# Antibody variants against a Paenibacillus PqqD family chaperone

A glutamine on one helix of the target, a lasso peptide biosynthesis PqqD family chaperone from Paenibacillus, sits between the two chains of the starting antibody Fv and meets both. All structures and outcomes here are computed predictions, not measurements.

Target sequence: MAANTAITSTDKIIQAQGGLVTDMDGEKVMMSITNGKYYSLGEVGSRIWELAASPVSMEDIVSALLQEYEVDPAACRTEVAMFLEQLRREGLIHVAPAERL

Starting Fv: VH: DVQLQESGPSLVKPSQTLSLTCSVTGDLVTSNSWSWIRKFPGNRLEYMGYVTVRGKAHYNPSLKSRISITRDTSKNQYYLDLNSVTTEDTATYYCANLIRYYWGQGTLVTVSA VL: DIVLTQSPATLSVTPGNSVSLSCRASQSVDHYLHWYQQKSHESPRLLIKYASTLFSGIPSRFRGRGRGTRFRLSINSVETEDFGMYFCQQNYNKQRTFGGGTKLEIK

Backbone model:
């Protein structure tokens, strides 16, 4: 049911509290305690995770990446959206409408 | 709560280097990008530059030969150095984060003989 | 370099009336255009982010629109606390340019 509701550009995203993160040879590896799965985060994925340590919108995440990396704006937005949906499906982030945070 | 506070001299002589500090509380200087902006007496705003989470700085081209933005992770601070100032550098200087929209209170720096 | 040109430079209005402020970019900034208000002796205050998204705590009488190179900030029924400077600012490229500003003053 929640999987059919796309994350909007203004929704607030924040890390869920049930994850463990460690560095392994310069890459962040994250385990969700809730679902017991491991996730390897690339450099950009790790940056997205760090931005979500406090409430942040998808547009703010994309804007930050455009300013910090050499990335194409359209591809960046698409890839961020796909990544955030994966994190939500795995229970690693919470998503709420902007006014609820 | 993230708070940004500018500190440094309020008066600098021409040809000297203007050096300002921004103290960050409530966030790690390594976890965000941090900016310097200034407001001239005529109410014009100028974006001076920023330093990213990767430690790379990006500068306004009009200032590129004179500006340096650096950070000190152990003190959780970032800095502005503006070389060879003139009276036209008299302005209120702000530190800011433009990802989360936090601003310092601003500090007026007057460049005068 | 992206140049943001704001017009008019000064806009006089009687409280209760509505106004529209213009910002034109020399090249497309898509929707990465923000609007700030700055009153005397205050830090800039974000009003609108990403051309049309109202920032938290900002009254709904403020509205932004536009995309690409042409943007407008509208203020319905201007209140006395709305007088001051208004700036557009782009985060499309690493220059993060400000416009020259519009002064909103009482008529």
């Amino acid at each position: 049911m929640a999987a059919n509701t796309a994350i909007t550009s203004t929704d607030k995203i924040i890390q869920a509290q049930g994850g463990l993160v460690t560095d392994m040879d310069g890459e962040k590896v994250m385990m969700s305690i809730t679902n017991g799965k491991y996730y390897s985060l690339g450099e950009v994925g790790s940056r997205i995770w760090e931005l979500a340590a406090s409430p942040v919108s998808m547009e703010d995440i994309v804007s930050a990446l455009l300013q910090e990396y050499e990335v194409d704006p359209a591809a960046c937005r698409t890839e961020v959206a796909m990544f955030l949906e994966q994190l939500r499906r795995e229970g690693l982030i919470h998503v709420a409408p902007a006014e609820r945070l | 709560d993230v708070q940004l506070q500018e500190s440094g001299p309020s008066l600098v002589k021409p040809s000297q280097t203007l050096s300002l500090t921004c103290s960050v509380t409530g966030d790690l200087v390594t976890s965000n990008s941090w900016s310097w902006i200034r407001k001239f007496p005529g109410n014009r705003l100028e974006y001076m530059g920023y330093v990213t989470v990767r430690g790379k700085a990006h500068y306004n081209p009009s200032l590129k030969s004179r500006i340096s933005i650096t950070r000190d992770t152990s003190k959780n601070q970032y800095y502005l150095d503006l070389n060879s100032v003139t009276t036209e550098d008299t302005a209120t200087y702000y530190c800011a984060n433009l990802i989360r929209y936090y601003w310092g209170q601003g500090t007026l720096v007057t460049v005068s003989a | 370099d992206i140049v943001l040109t704001q017009s008019p430079a000064t806009l006089s209005v009687t409280p209760g009336n509505s106004v529209s402020l213009s910002c034109r970019a020399s090249q497309s900034v898509d929707h990465y255009l923000h609007w700030y208000q700055q009153k005397s002796h205050e830090s800039p205050r974000l009003l609108i982010k990403y051309a049309s998204t109202l920032f938290s705590g900002i009254p709904s009488r403020f509205r932004g629109r536009g995309r690409g190179t042409r943007f407008r900030l509208s203020i319905n029924s201007v209140e006395t606390e709305d007088f001051g400077m208004y700036f557009c600012q782009q985060n499309y490229n690493k220059q993060r340019t400000f416009g020259g500003g519009t002064k909103l003053e009482i008529k």

Numbering is sequential along each chain. The glutamine is target Q67, and the acidic target residues E43, E59, D60, E68 and E70 also lie in the site. Each variant is built on and compared with the reference, the best design so far.

## Light-chain Q95L

Light-chain Q95, in CDR-L3, has no steady contact with the target. As a variant of the starting design, Q95L is a stronger predicted binder and becomes the reference.

The leucine makes no steady contact either. Heavy-chain V53, I99 and Y101 gain packing, while heavy-chain S33 loses its hydrogen bond to target E68 and light-chain Y32 and Y50 lose some packing. The benefit is presumably indirect.

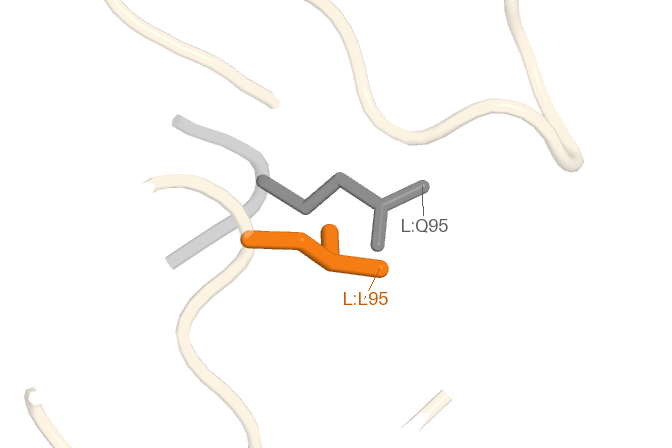
Light-chain Q95L has no target residue near enough to draw; close-ups show old side chains in gray, new ones in orange and target residues in blue. Only one of the repeated predictions is pictured each time, with dashes for its possible hydrogen bonds; the text follows the consensus of the predictions, so the two can differ.

## Heavy-chain N32D and V53P

Heavy-chain N32 in CDR-H1 only grazes target R47, and V53 in CDR-H2 packs against target R47 and E68. In predicted binding, the advantage goes to the variant, and both swaps enter the reference.

The proline keeps the valine's contacts, the aspartate brushes target R47 and L51, and heavy-chain Y47 gains a hydrogen bond to target Q67. A stiffer loop or a negative charge near the arginine could each help.

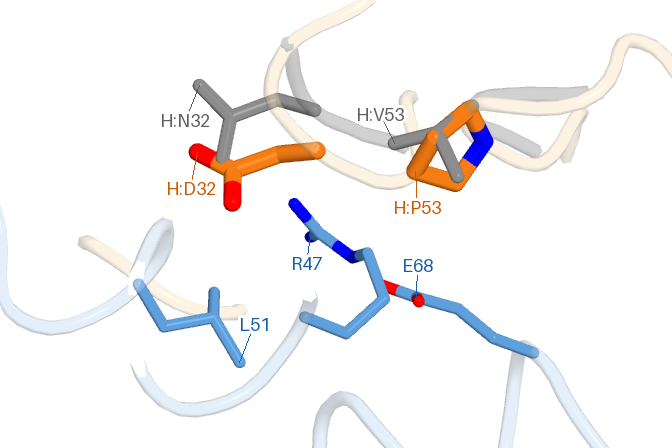
Heavy-chain V53P and N32D with target R47, L51 and E68.

## Heavy-chain P53T

Heavy-chain P53 rests against target R47 and E68. In a word, the prediction for P53T is worse.

Threonine hardly reaches either residue, and light-chain Y32 and R96 also lose packing. Since valine and proline both pack here, the position seems to suit a compact nonpolar side chain lying against the carbon stems of the charged target residues.

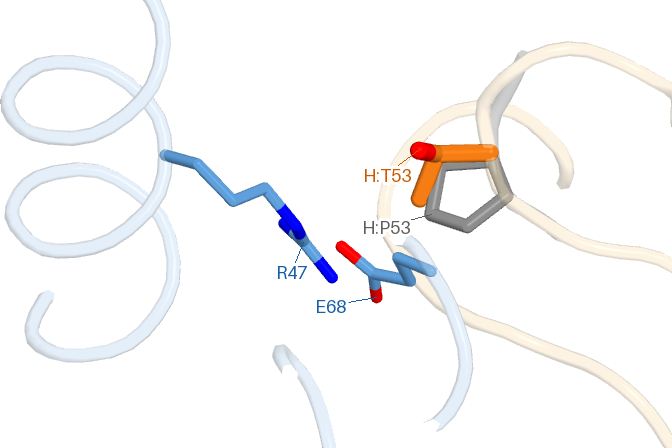
Heavy-chain P53T with target R47 and E68.

## Heavy-chain S33R and T52K, light-chain T53W

Heavy-chain S33 skims target Q67 and E68, heavy-chain T52 packs against target E68, and light-chain T53 lies against target T10. With all three swaps, the variant is a much weaker predicted binder.

The arginine bonds to target Q67 and E68, the lysine retains packing, and the tryptophan spreads over target S9, T10, S57 and E59. However, the pose shifts and heavy-chain R54 loses its salt bridge to target E43. The combined bulk may be too much for the original fit.

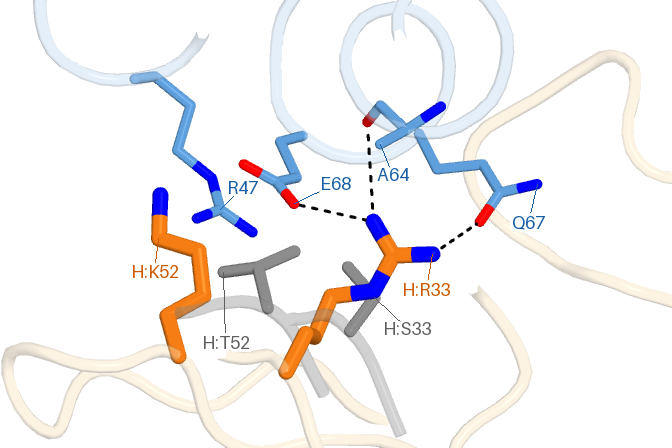
Heavy-chain S33R and T52K with target R47, A64, Q67 and E68.

## Light-chain S56R, N91D and Y92A

Light-chain S56 grazes target E99, N91 hydrogen-bonds to target S63, and Y92 has no steady contact. The modelled comparison favors the reference by a wide margin.

The aspartate keeps the bond to target S63, the arginine finds no steady partner, and the alanine brushes target P73. Light-chain R96 loses its bond to target S63, and heavy-chain Y47 its bond to target Q67. An added carboxylate may be unwelcome on this acidic face, though no swap is tested alone.

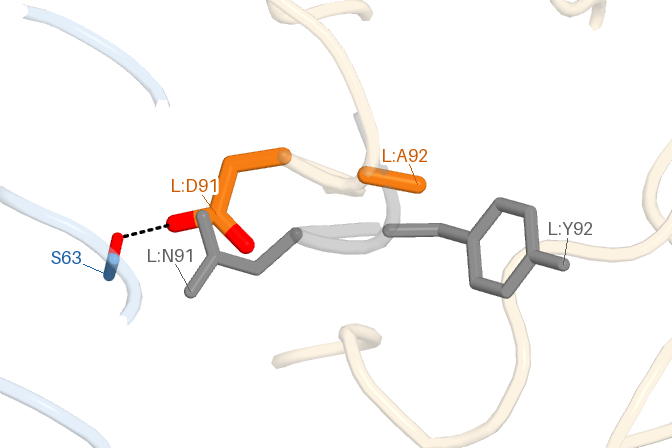
Light-chain N91D and Y92A with target S63.

## Heavy-chain Y101N

Heavy-chain Y101, in CDR-H3, packs against target D60 and hydrogen-bonds to it. The predicted result of Y101N is, briefly, far worse.

Asparagine makes no steady contact, the pose shifts, and heavy-chain I99 loses its packing on target S63 and A64. The shorter side chain probably cannot span the gap that the tyrosine ring and hydroxyl bridge.

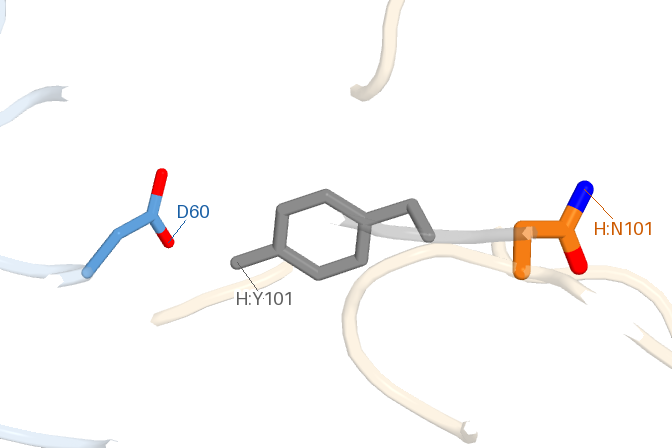
Heavy-chain Y101N with target D60.

## Heavy-chain R54T and Y101N, light-chain Y50Q

Heavy-chain R54 pairs with target E43, heavy-chain Y101 holds target D60, and light-chain Y50 packs and hydrogen-bonds at target E59 and D60. This variant is expected to bind much more weakly than the reference.

Neither new heavy-chain residue has a steady contact. The glutamine packs on target E59 and bonds to target S9, leaving D60 without either tyrosine, and the pose shifts. Y101N is very costly alone, so the cost of the other swaps is unclear.

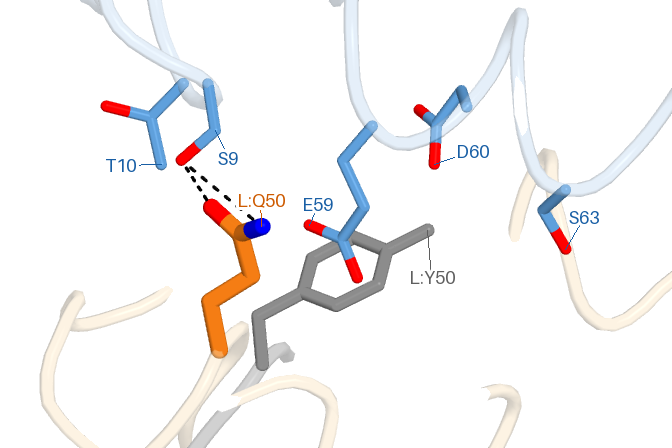
Light-chain Y50Q with target S9, T10, E59, D60 and S63.

## Heavy-chain Y50F, light-chain R96Y

Both original residues pack against target Q67. Heavy-chain Y50 also bonds to its backbone, and light-chain R96 to target S63. Predicted binding is roughly a tie, and the reference stands.

Both new rings pack against target Q67. Phenylalanine lacks the hydroxyl for the backbone bond, but the new tyrosine bonds to Q67, and light-chain Y50 picks up target S63. Gains and losses appear to cancel.

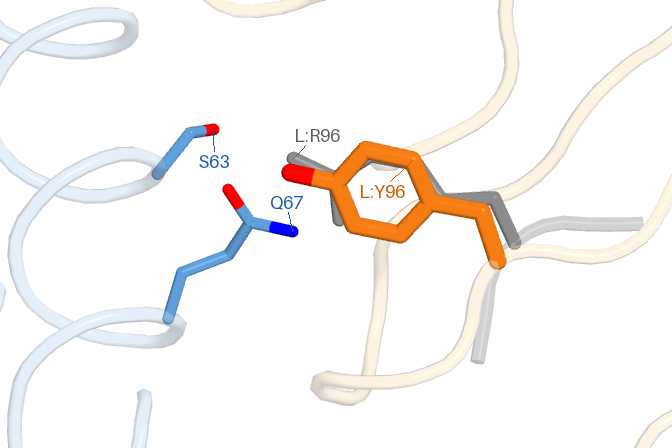
Light-chain R96Y with target S63 and Q67.

## Heavy-chain S33P and I99R

Heavy-chain S33 lies just within reach of target Q67 and E68, while I99 packs against target S63 and A64. Summed up, the pair is predicted to be far worse.

Proline packs against target Q67 and E68, but arginine makes only glancing contacts, including with A64 and D60. Light-chain K49 also loses its salt bridge to target D60. A long, charged side chain may fit poorly over the small residues that isoleucine covers.

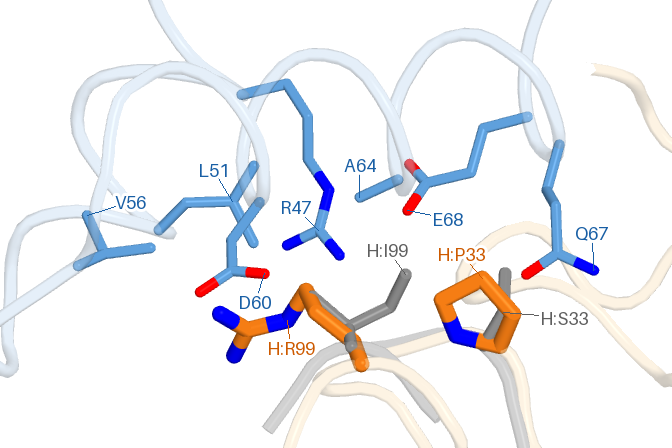
Heavy-chain I99R and S33P with target R47, L51, V56, D60, A64, Q67 and E68.

## Heavy-chain S33I and H58V, light-chain Y92L

Heavy-chain S33 grazes target Q67 and E68, heavy-chain H58 grazes target Q67 and E70, and light-chain Y92 has no steady contact. The variant is a stronger predicted binder, and all three swaps are carried forward.

Isoleucine packs against target A64, Q67 and E68, whereas the valine and leucine have no steady partners. Filling space along this helix is a plausible explanation, although the swaps are not separated.

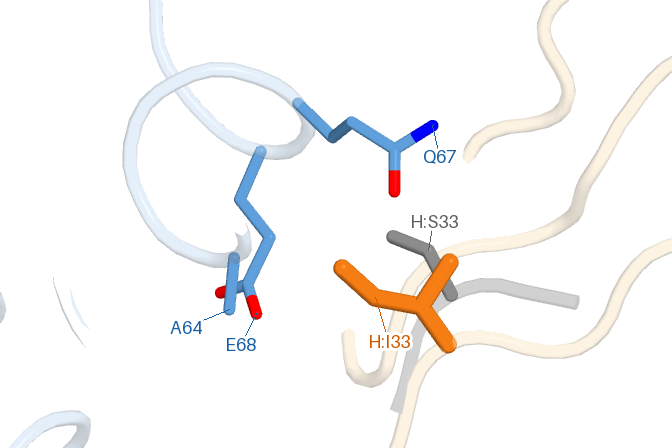
Heavy-chain S33I with target A64, Q67 and E68.

## Heavy-chain I33V and R54P

Heavy-chain I33 covers target A64, Q67 and E68, and R54 forms the salt bridge to target E43. The predicted advantage lies heavily with the reference.

The variant yields no reliable arrangement of the complex, so its contacts cannot be read. Valine is shorter than isoleucine, and proline removes a charge and constrains CDR-H2; either could contribute.

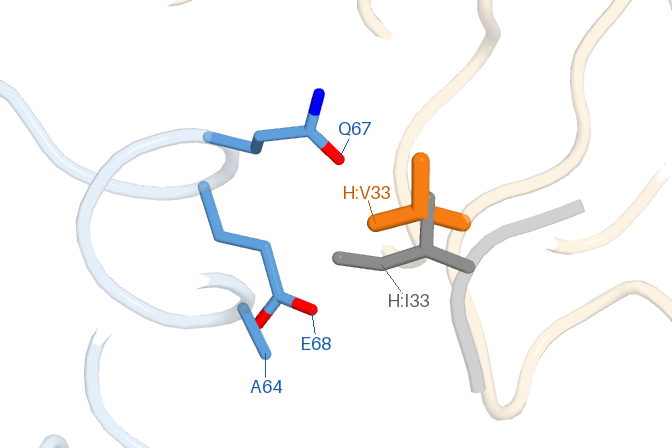
Heavy-chain I33V with target A64, Q67 and E68.

## Heavy-chain R100K

Heavy-chain R100, in CDR-H3, hydrogen-bonds to the backbone of target L51. The one-word forecast for R100K is worse.

Lysine keeps that bond and the positive charge, and adds a bond to target S54 and packing on V56. These contacts do not explain the decline.

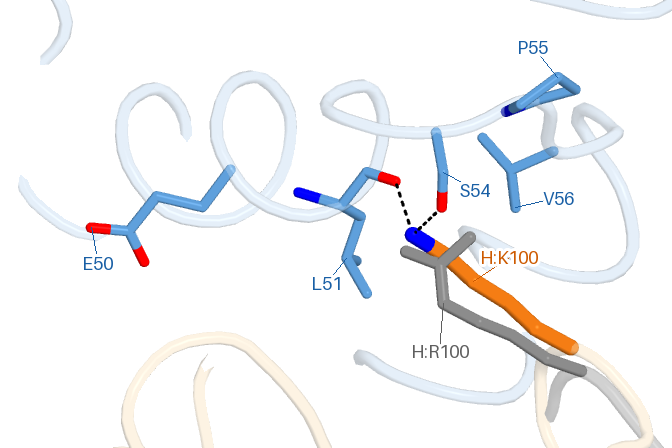
Heavy-chain R100K with target E50, L51, S54, P55 and V56.

## Heavy-chain I33S and P53T

Heavy-chain I33 packs against target A64, Q67 and E68, and P53 against target R47 and E68. The variant is modelled as a much weaker binder.

Serine hydrogen-bonds to target E68, threonine packs only against R47, and heavy-chain D32 gains a salt bridge to R47. The new polar bonds apparently fail to replace the lost packing. P53T alone costs less on an earlier reference, which suggests that the isoleucine matters too.

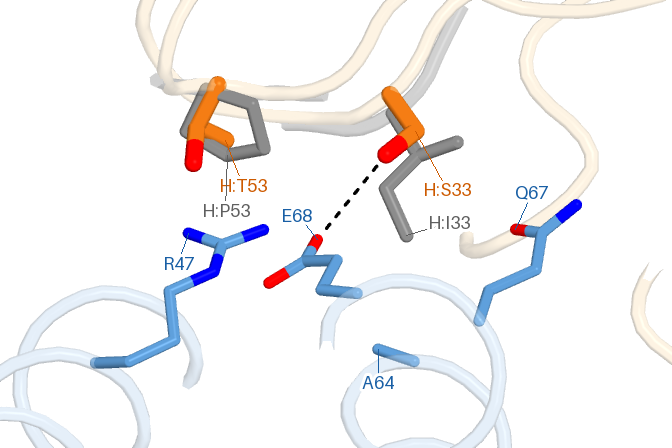
Heavy-chain I33S and P53T with target R47, A64, Q67 and E68.

## Light-chain Y50M and K94H

Light-chain Y50 engages target E59 and D60. Light-chain K94 bonds to target L66, Q67 and Y69 and forms a salt bridge with E70. The reference holds a large advantage in predicted binding.

Methionine retains only packing on target E59, histidine contacts only target Q67, and the pose shifts. Losing the tyrosine's hydroxyl and the lysine's reach and charge probably loosens both sides of the light-chain contact.

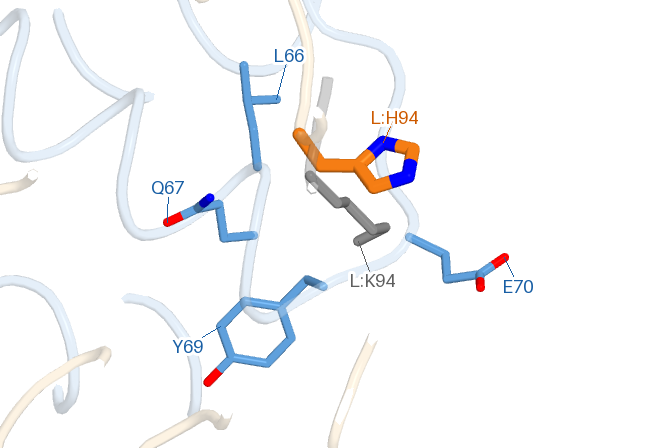
Light-chain K94H with target L66, Q67, Y69 and E70.

## Light-chain R96Y

In the current reference, light-chain R96 bonds to target S63 and Q67 and packs against Q67. Put simply, R96Y is predicted to be far worse.

Tyrosine keeps the packing but neither bond, and the pose shifts. The same swap bonds to target Q67 in the earlier tie, alongside heavy-chain Y50F and before heavy-chain I33 is present. Its effect therefore seems to depend on the surrounding residues.

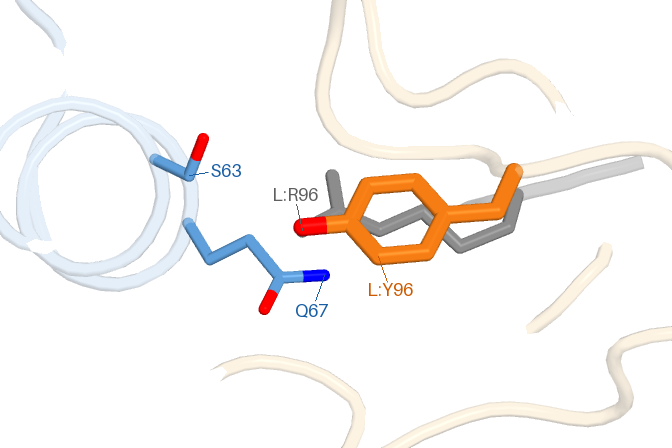
Light-chain R96Y with target S63 and Q67.

## Heavy-chain I33S, P53T and V58H

Heavy-chain I33 and P53 together pack against target R47, A64, Q67 and E68, while V58 has no steady contact. This variant is a far weaker predicted binder than the reference.

All three new residues merely brush the target. Heavy-chain D32 pairs with target R47, but light-chain K94 loses its bonds to the backbone of target L66 and Y69. Restoring the histidine does not rescue I33S and P53T, again pointing to lost packing.

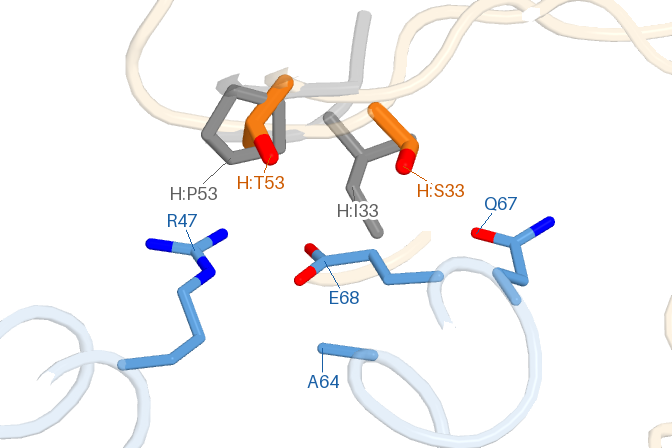
Heavy-chain I33S and P53T with target R47, A64, Q67 and E68.

## The resulting design and the target's preferences

The best design carries heavy-chain N32D, S33I, V53P and H58V with light-chain Y92L and Q95L. Its interface is confidently modelled, and its predicted binding is far better than that of the start.

Final Fv: VH: DVQLQESGPSLVKPSQTLSLTCSVTGDLVTSDIWSWIRKFPGNRLEYMGYVTPRGKAVYNPSLKSRISITRDTSKNQYYLDLNSVTTEDTATYYCANLIRYYWGQGTLVTVSA VL: DIVLTQSPATLSVTPGNSVSLSCRASQSVDHYLHWYQQKSHESPRLLIKYASTLFSGIPSRFRGRGRGTRFRLSINSVETEDFGMYFCQQNLNKLRTFGGGTKLEIK

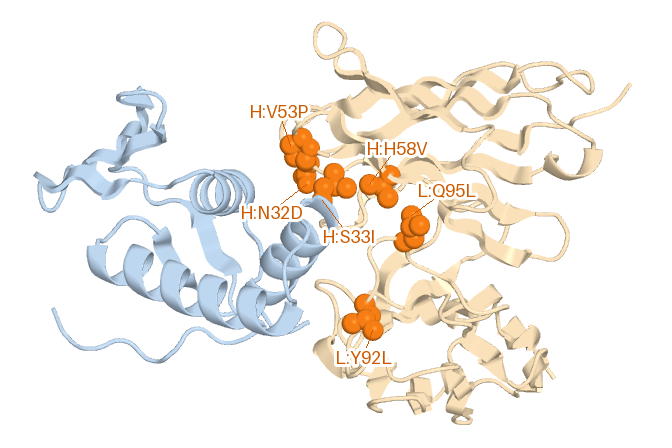
The final complex, with the target in pale blue, the binder in pale orange and side chains that differ from the start as orange spheres.

The predictions favor nonpolar packing over target R47, S63, A64, Q67 and E68, supplied by heavy-chain I33, P53 and I99. Target Q67 also takes hydrogen bonds from heavy-chain Y47 and Y50 and light-chain R96, and target D60 suits the rings and hydroxyls of heavy-chain Y101 and light-chain Y50.

Long basic side chains are favored at heavy-chain R54 and light-chain K49 and K94, opposite target E43, D60 and E70, although none is tested alone. Single swaps support arginine at heavy-chain 100 and, in this design, light-chain 96, as well as leucine at light-chain 95 despite its lack of steady contact.

The predictions argue against shortening heavy-chain Y101, trading nonpolar packing for small polar residues, or adding several bulky side chains at once. Extra contacts alone do not ensure better predicted binding, and every variant that shifts the pose fares far worse.